The target is a DUF234 domain-containing protein from a Methanophagales archaeon.

Target sequence: MPDDFRACRNHPKNNAFIGLAFEEIAAEFLRNNYRVGKWWHKDTEIDLVGVRKGEVAFFEVKWRDMGYGDAIKVLQRLEEKAEAVELKGKRSYGVIARKIEGKEKLRDYPVYDLSNLSERNHKISRD

Starting nanobody, numbered sequentially along the chain: QVKLEESGGGSVQTGGSLRLTCAASGRTFDRYTMGWFRQAPGKEREFVSGINWNGVLTGYADSVKGRFTISRDNAKNTVDLQMNSLKPEDTAIYYCAAAERSLLPDREEKYAYWGQGTQVTVSS

The two are predicted to dock like this:
Amino acid sequence: MPDDFRACRNHPKNNAFIGLAFEEIAAEFLRNNYRVGKWWHKDTEIDLVGVRKGEVAFFEVKWRDMGYGDAIKVLQRLEEKAEAVELKGKRSYGVIARKIEGKEKLRDYPVYDLSNLSERNHKISRD
Amino acid sequence: QVKLEESGGGSVQTGGSLRLTCAASGRTFDRYTMGWFRQAPGKEREFVSGINWNGVLTGYADSVKGRFTISRDNAKNTVDLQMNSLKPEDTAIYYCAAAERSLLPDREEKYAYWGQGTQVTVSS
């Protein structure tokens, strides 16, 4: 998270505030397994980037409900955005949202919602 | 680490059908996104279709959408491309390719392993 790291502060409404609070909750969830920061470059941002030995994990955080199809689109965009990231390590891509419908169809992807965040002891696979 | 071999190519008339099969050897086939690419004489290789490791995500080039169907069988370590309503523009060498756990099936640079290709010829 070198020179492009910073906190995002320019959200104009109550949804922006709730989104920032949810992002911090998601960051704490990930800190059980990673050193966590944000990444940005020009017009492109990645909400959370987790680093541990030999691994870089990218996450988007969305305070909204979505279906598994929308989660896949978020993951695809995230992999595309991560091409600009120069951190070394085995890469993984995930999404954290308020609720993800059909989450069981995505069990091979690191997708989480509030039900997962409330479990507190979740361990993220490295495979 | 994975070897790929295409089969099922050949010649057909316009409007005909062909089924291509890619057989994969090696461990952990279920970790690979599989793609089909094609190259016509004098043109750059282009994406045709792709399918992620568990089969949930599929992608198609606009030029083949609705005519081609990709599928995989992880028990047999195969991926198939069913090609219907073939046109002369579909004439090309078709390549099977594998990428480790990519969600971007149309990104040729993600594919580390490639087959030798199989010729498909569609005559008027």

Every structure and binding change here comes from a computer prediction for that variant, and none has been measured.

S102P, applied to the starting design as the first reference, yields a looser predicted binder. In the reference, S102 in the binder's CDR3 hydrogen-bonds to target E79, while the variant has no reliable bound pose. Proline has no hydroxyl to offer the carboxylate and also restricts the backbone, so either change could be responsible.

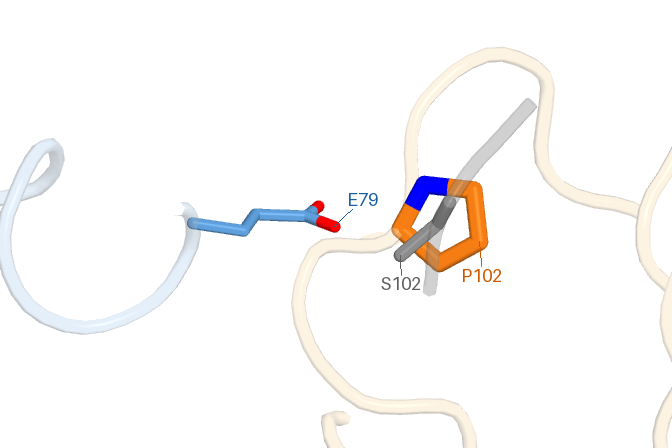
S102P near target E79, with the variant laid onto the earlier pose, the old side chain in gray, the new one in orange and target residues in blue. These views use one predicted model apiece and draw its polar contacts as dashes; the discussion ignores those that don't recur across predictions.

As a result of L104E, predicted affinity drops. Binder L104, also in CDR3, lies against Q76, E79 and E80 on a target helix, and with glutamate there the complex cannot be modelled with confidence. Leucine can rest on the carbon portions of those polar side chains. Glutamate probably gives up that packing while bringing a negative charge next to two others.

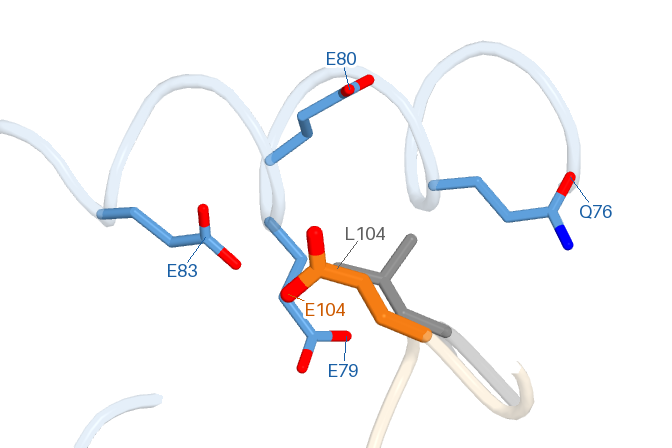
L104E laid onto the earlier pose, with target Q76, E79, E80 and E83.

W53F is predicted to favor binding, and it becomes the reference. This CDR2 position packs against target Y109 with either ring, so the smaller aromatic seems sufficient. Elsewhere, binder D30 gains a salt bridge to target R107, while binder N54 loses its hydrogen bond to target D108 and binder K110 loses its salt bridge to target E83. The benefit may come from a small shift in how the nanobody sits, though this mix of gains and losses does not settle it.

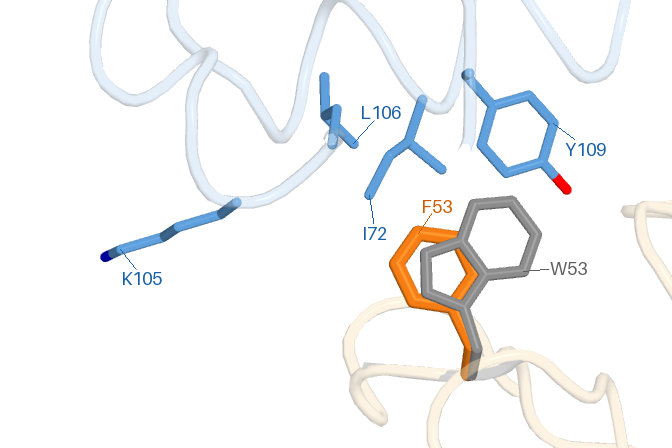
W53F, with the old binder laid onto the new pose, beside target I72, K105, L106 and Y109.

Relative to the W53F reference, S102Y greatly weakens the modelled association. The serine's hydrogen bond to target E79 gives way to a complex with no dependable pose. Tyrosine has a hydroxyl too, but carries it at the far end of a bulky ring. Together with the proline result, this suggests the position needs a small donor close to the backbone.

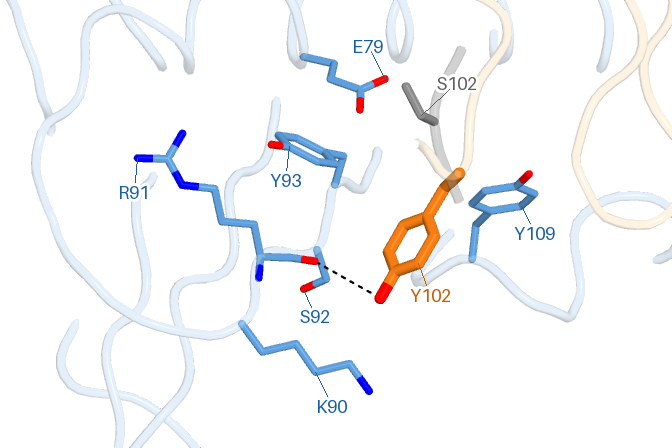
S102Y with nearby target residues, including E79, Y93 and Y109.

P105H appears to impair predicted binding severely. Binder P105 in CDR3 only grazes target Q76, yet the histidine variant cannot be placed with any certainty. So slight a contact does not explain the loss. Histidine may suit the local shape of the loop poorly, which would matter with the contact residues at 102 to 104 immediately before it.

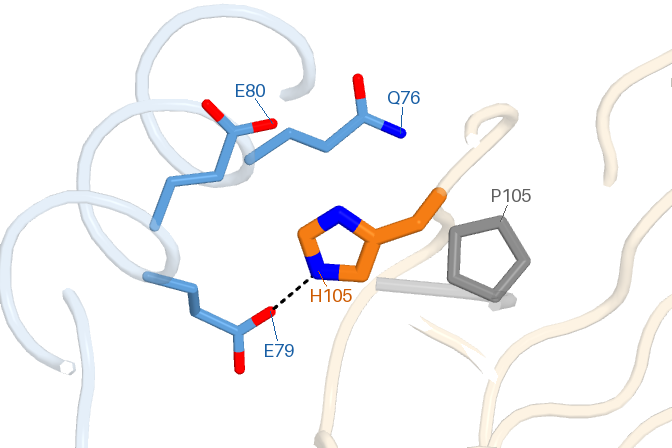
P105H with target Q76, E79 and E80.

A112D yields a binder predicted to be about equivalent to the reference, and it is not kept. Neither alanine nor aspartate at this CDR3 position makes steady contact with the target. Farther away, binder N54 gains a hydrogen bond to target Y68, binder D30 loses its salt bridge to target R107, and binder R31 comes close to that same arginine, positive beside positive. These changes seem roughly to cancel.

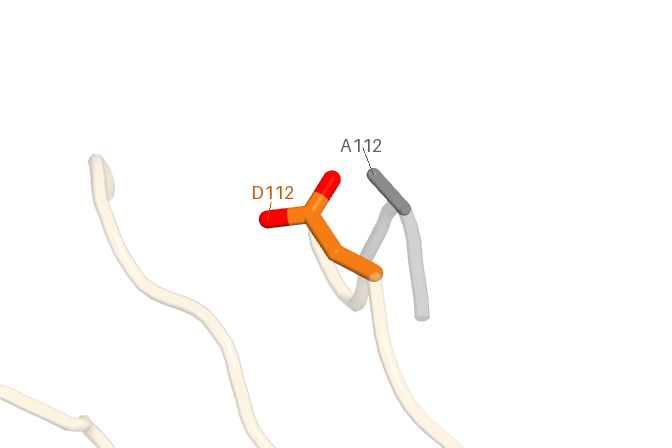
A112D, with no target residue close enough to be drawn.

With L103V, a great deal of computed affinity is lost. Binder L103 packs against target I72, L75, Q76 and Y109, and its backbone hydrogen-bonds to Q76 and E79. The valine variant has no trustworthy pose. Valine is still hydrophobic, but it is shorter and branches right next to the backbone, so it probably fits this largely nonpolar patch less well.

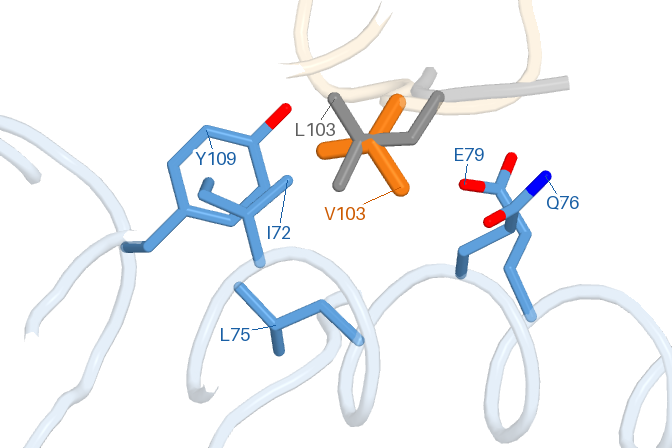
L103V with target I72, L75, Q76, E79 and Y109.

Applied to the reference, R107H in the binder's CDR3 strongly disfavors predicted binding. The arginine forms a salt bridge with target E83, whereas histidine leaves the binding mode unresolved. Histidine is shorter and mostly uncharged at neutral pH, so it likely lacks both the reach and the charge to engage this acidic stretch of helix.

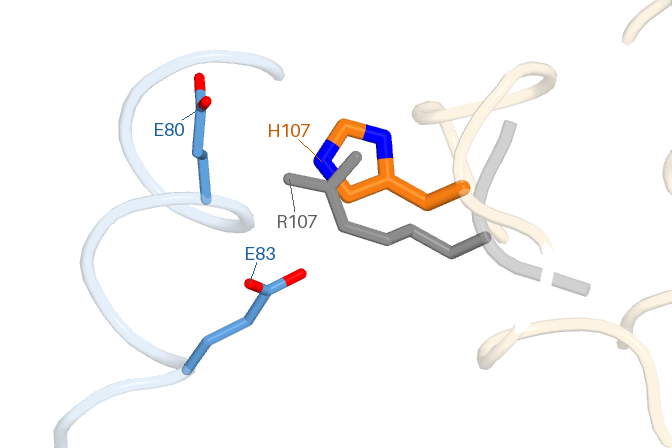
Binder R107H with target E80 and E83.

Made together, R101S and S102V weaken the predicted association by a wide margin. In the reference, CDR3 residue R101 sits near the like-charged target R126, and S102 bonds to target E79. The double variant gives no convincing pose. Removing a possible repulsion sounds helpful, but valine also removes the hydroxyl at 102. The result agrees with the other swaps of that serine, although the two effects cannot be separated.

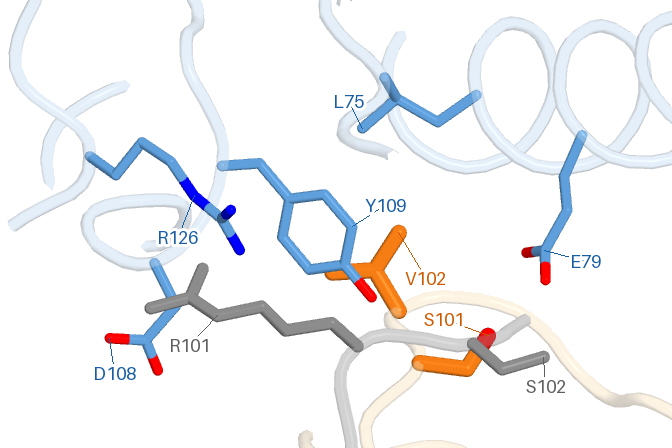
R101S and S102V laid onto the earlier pose, with target L75, E79, D108, Y109 and R126.

The pair R101Y and K110R appears to do major harm to modelled binding. Binder R101 again gives up its charge near target R126, and K110 in CDR3, which forms a salt bridge with target E79, keeps its charge in a different shape. No firm pose emerges. Tyrosine's bulk or arginine's broader tip could be at fault, and neither is tested alone.

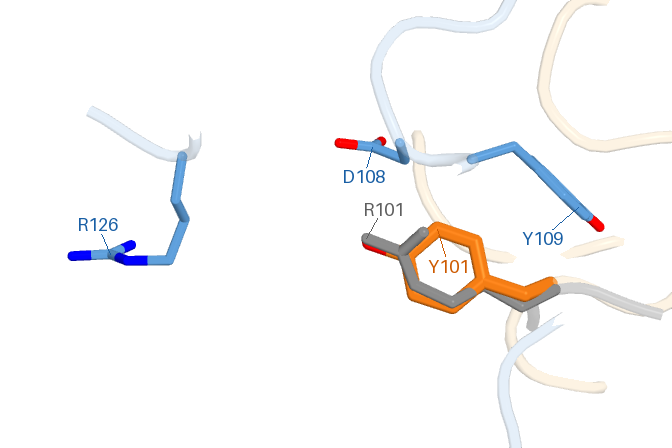
R101Y with target D108, Y109 and R126.

R31K yields a looser predicted binder. R31 in the binder's CDR1 both packs against target D108 and forms a salt bridge with it, while the lysine variant's placement is uncertain. Since the charge is preserved, the difference probably lies in arginine's flat guanidinium group, which offers more surface and more hydrogen-bond donors.

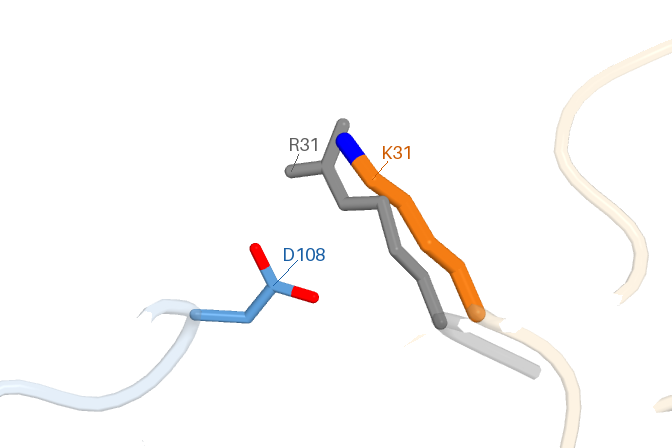
R31K with target D108.

As a result of F53W and P105I together, predicted affinity rises, and this variant becomes the reference. The restored tryptophan at binder position 53 packs on target Y109, as phenylalanine does. At 105, proline's light touch on target Q76 is replaced by an isoleucine with no steady target contact.

Because F53W undoes the earlier swap, this design differs from the start only by P105I, which points to isoleucine as beneficial alongside W53. The contacts do not show why. An effect on the loop's shape or internal packing is plausible, and the contrast with histidine suggests that simply removing proline is not enough.

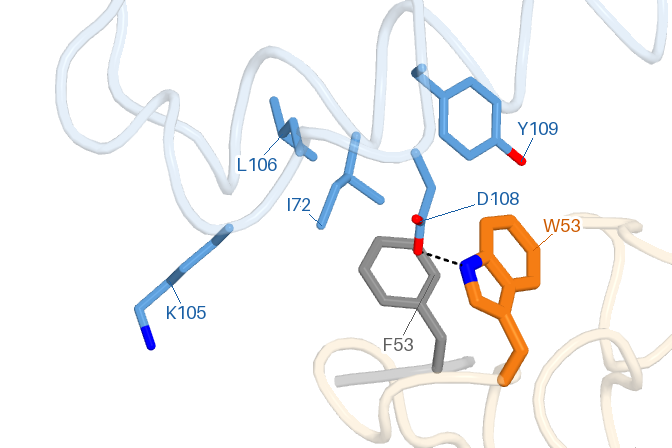
F53W with target I72, K105, L106, D108 and Y109.

Applied to this new reference, A112D favors predicted binding and is carried forward. Binder position 112 still has no lasting contact with the target. However, binder R31 now packs against target R107 and gains a backbone hydrogen bond with it, despite bringing two positive charges close together. The effect is presumably indirect. The same swap is neutral alongside F53 and P105, so its value seems to depend on the surrounding sequence.

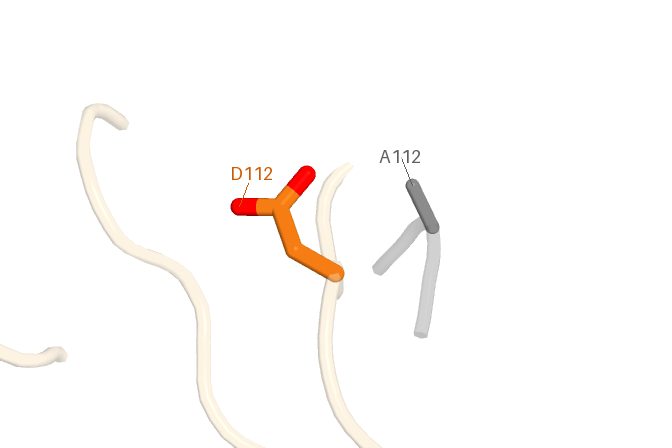
A112D in the binder carrying W53 and I105, with no target residue near enough to be drawn.

Relative to the reference that now includes D112, E100D with L103I sharply weakens the computed association. Shortening CDR3 residue 100 removes a marginal contact with target R107, and binder R31 also loses its packing and backbone bond with that arginine. I103 keeps leucine's packing partners and backbone bonds and adds packing on target E79, while binder L104 gains contact with target Q76.

Keeping the same partners therefore does not guarantee an equally good predicted interface. Isoleucine branches near the backbone as valine does and may fit less comfortably, but the lost contacts around target R107 are another candidate, and neither swap can be singled out.

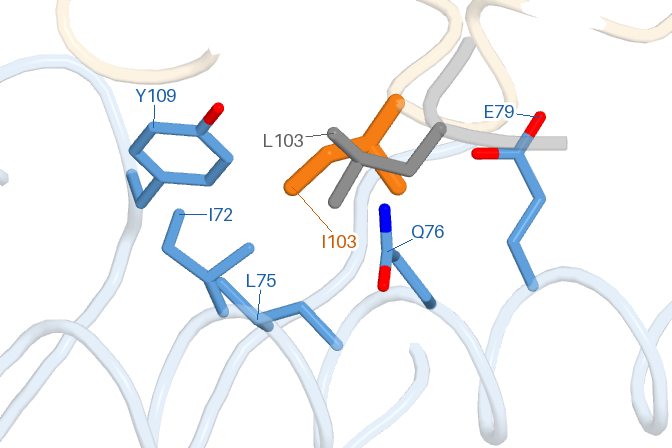
L103I with target I72, L75, Q76, E79 and Y109.

V56A combined with K110P appears to impair predicted binding heavily. Binder V56 in CDR2 rests against target G69 and I72, while binder K110 only brushes target E79 and E83 in this reference. The variant has no well-defined pose. Alanine would cover less of the helix surface, and proline removes a positive charge and may distort CDR3, so either or both could account for it.

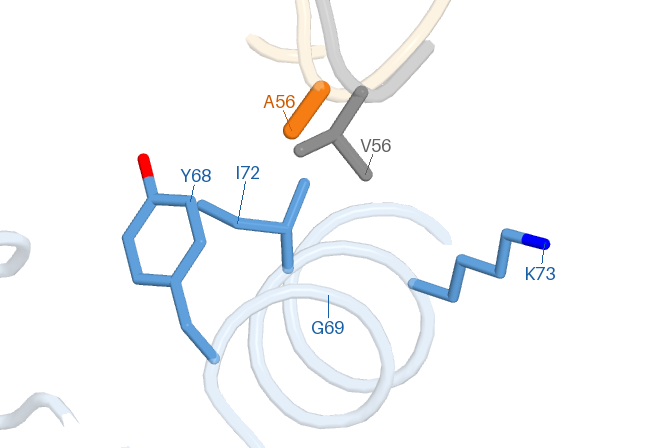
V56A with target Y68, G69, I72 and K73.

The best design overall is the starting nanobody with P105I and A112D. It is predicted to bind far better than the start, and its interface is modelled with confidence.

Final sequence: QVKLEESGGGSVQTGGSLRLTCAASGRTFDRYTMGWFRQAPGKEREFVSGINWNGVLTGYADSVKGRFTISRDNAKNTVDLQMNSLKPEDTAIYYCAAAERSLLIDREEKYDYWGQGTQVTVSS

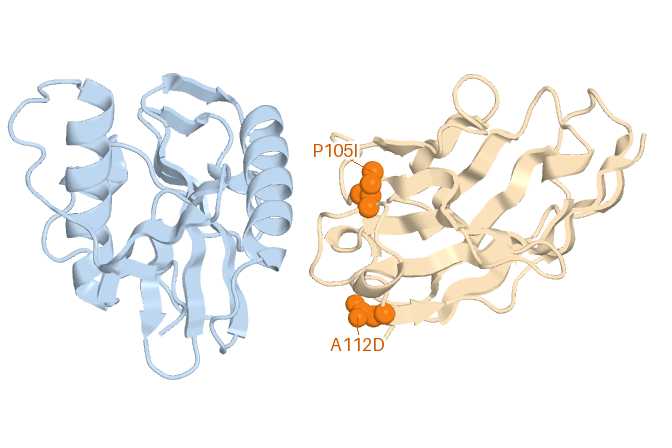
The whole final complex, with the target in pale blue, the binder in pale orange and the side chains that differ from the start as orange spheres.

For this target, the predictions favor hydrophobic cover over the patch formed by its I72, L75 and Y109. Leucine at binder 103 is central, supplying both packing and backbone bonds to target Q76 and E79. An aromatic at 53, either tryptophan or phenylalanine, meets target Y109, while binder V56 and L57 extend the cover around target I72.

Along the target's acidic E79, E80 and E83, they favor a small hydroxyl at binder 102, an uncharged leucine at 104 and a long, positive arginine at 107. Arginine is also preferred at binder 31, facing target R107 and D108. Isoleucine at 105 and aspartate at 112 help without steady contact, the latter only when W53 and I105 are present.

The swaps to avoid, going by these predictions, are proline or bulk at 102, valine at 103, negative charge at 104, histidine at 105 or 107, and lysine at 31. Swaps at 56, 100, 101 and 110, and isoleucine at 103, lose only as members of pairs, so their individual costs remain unknown.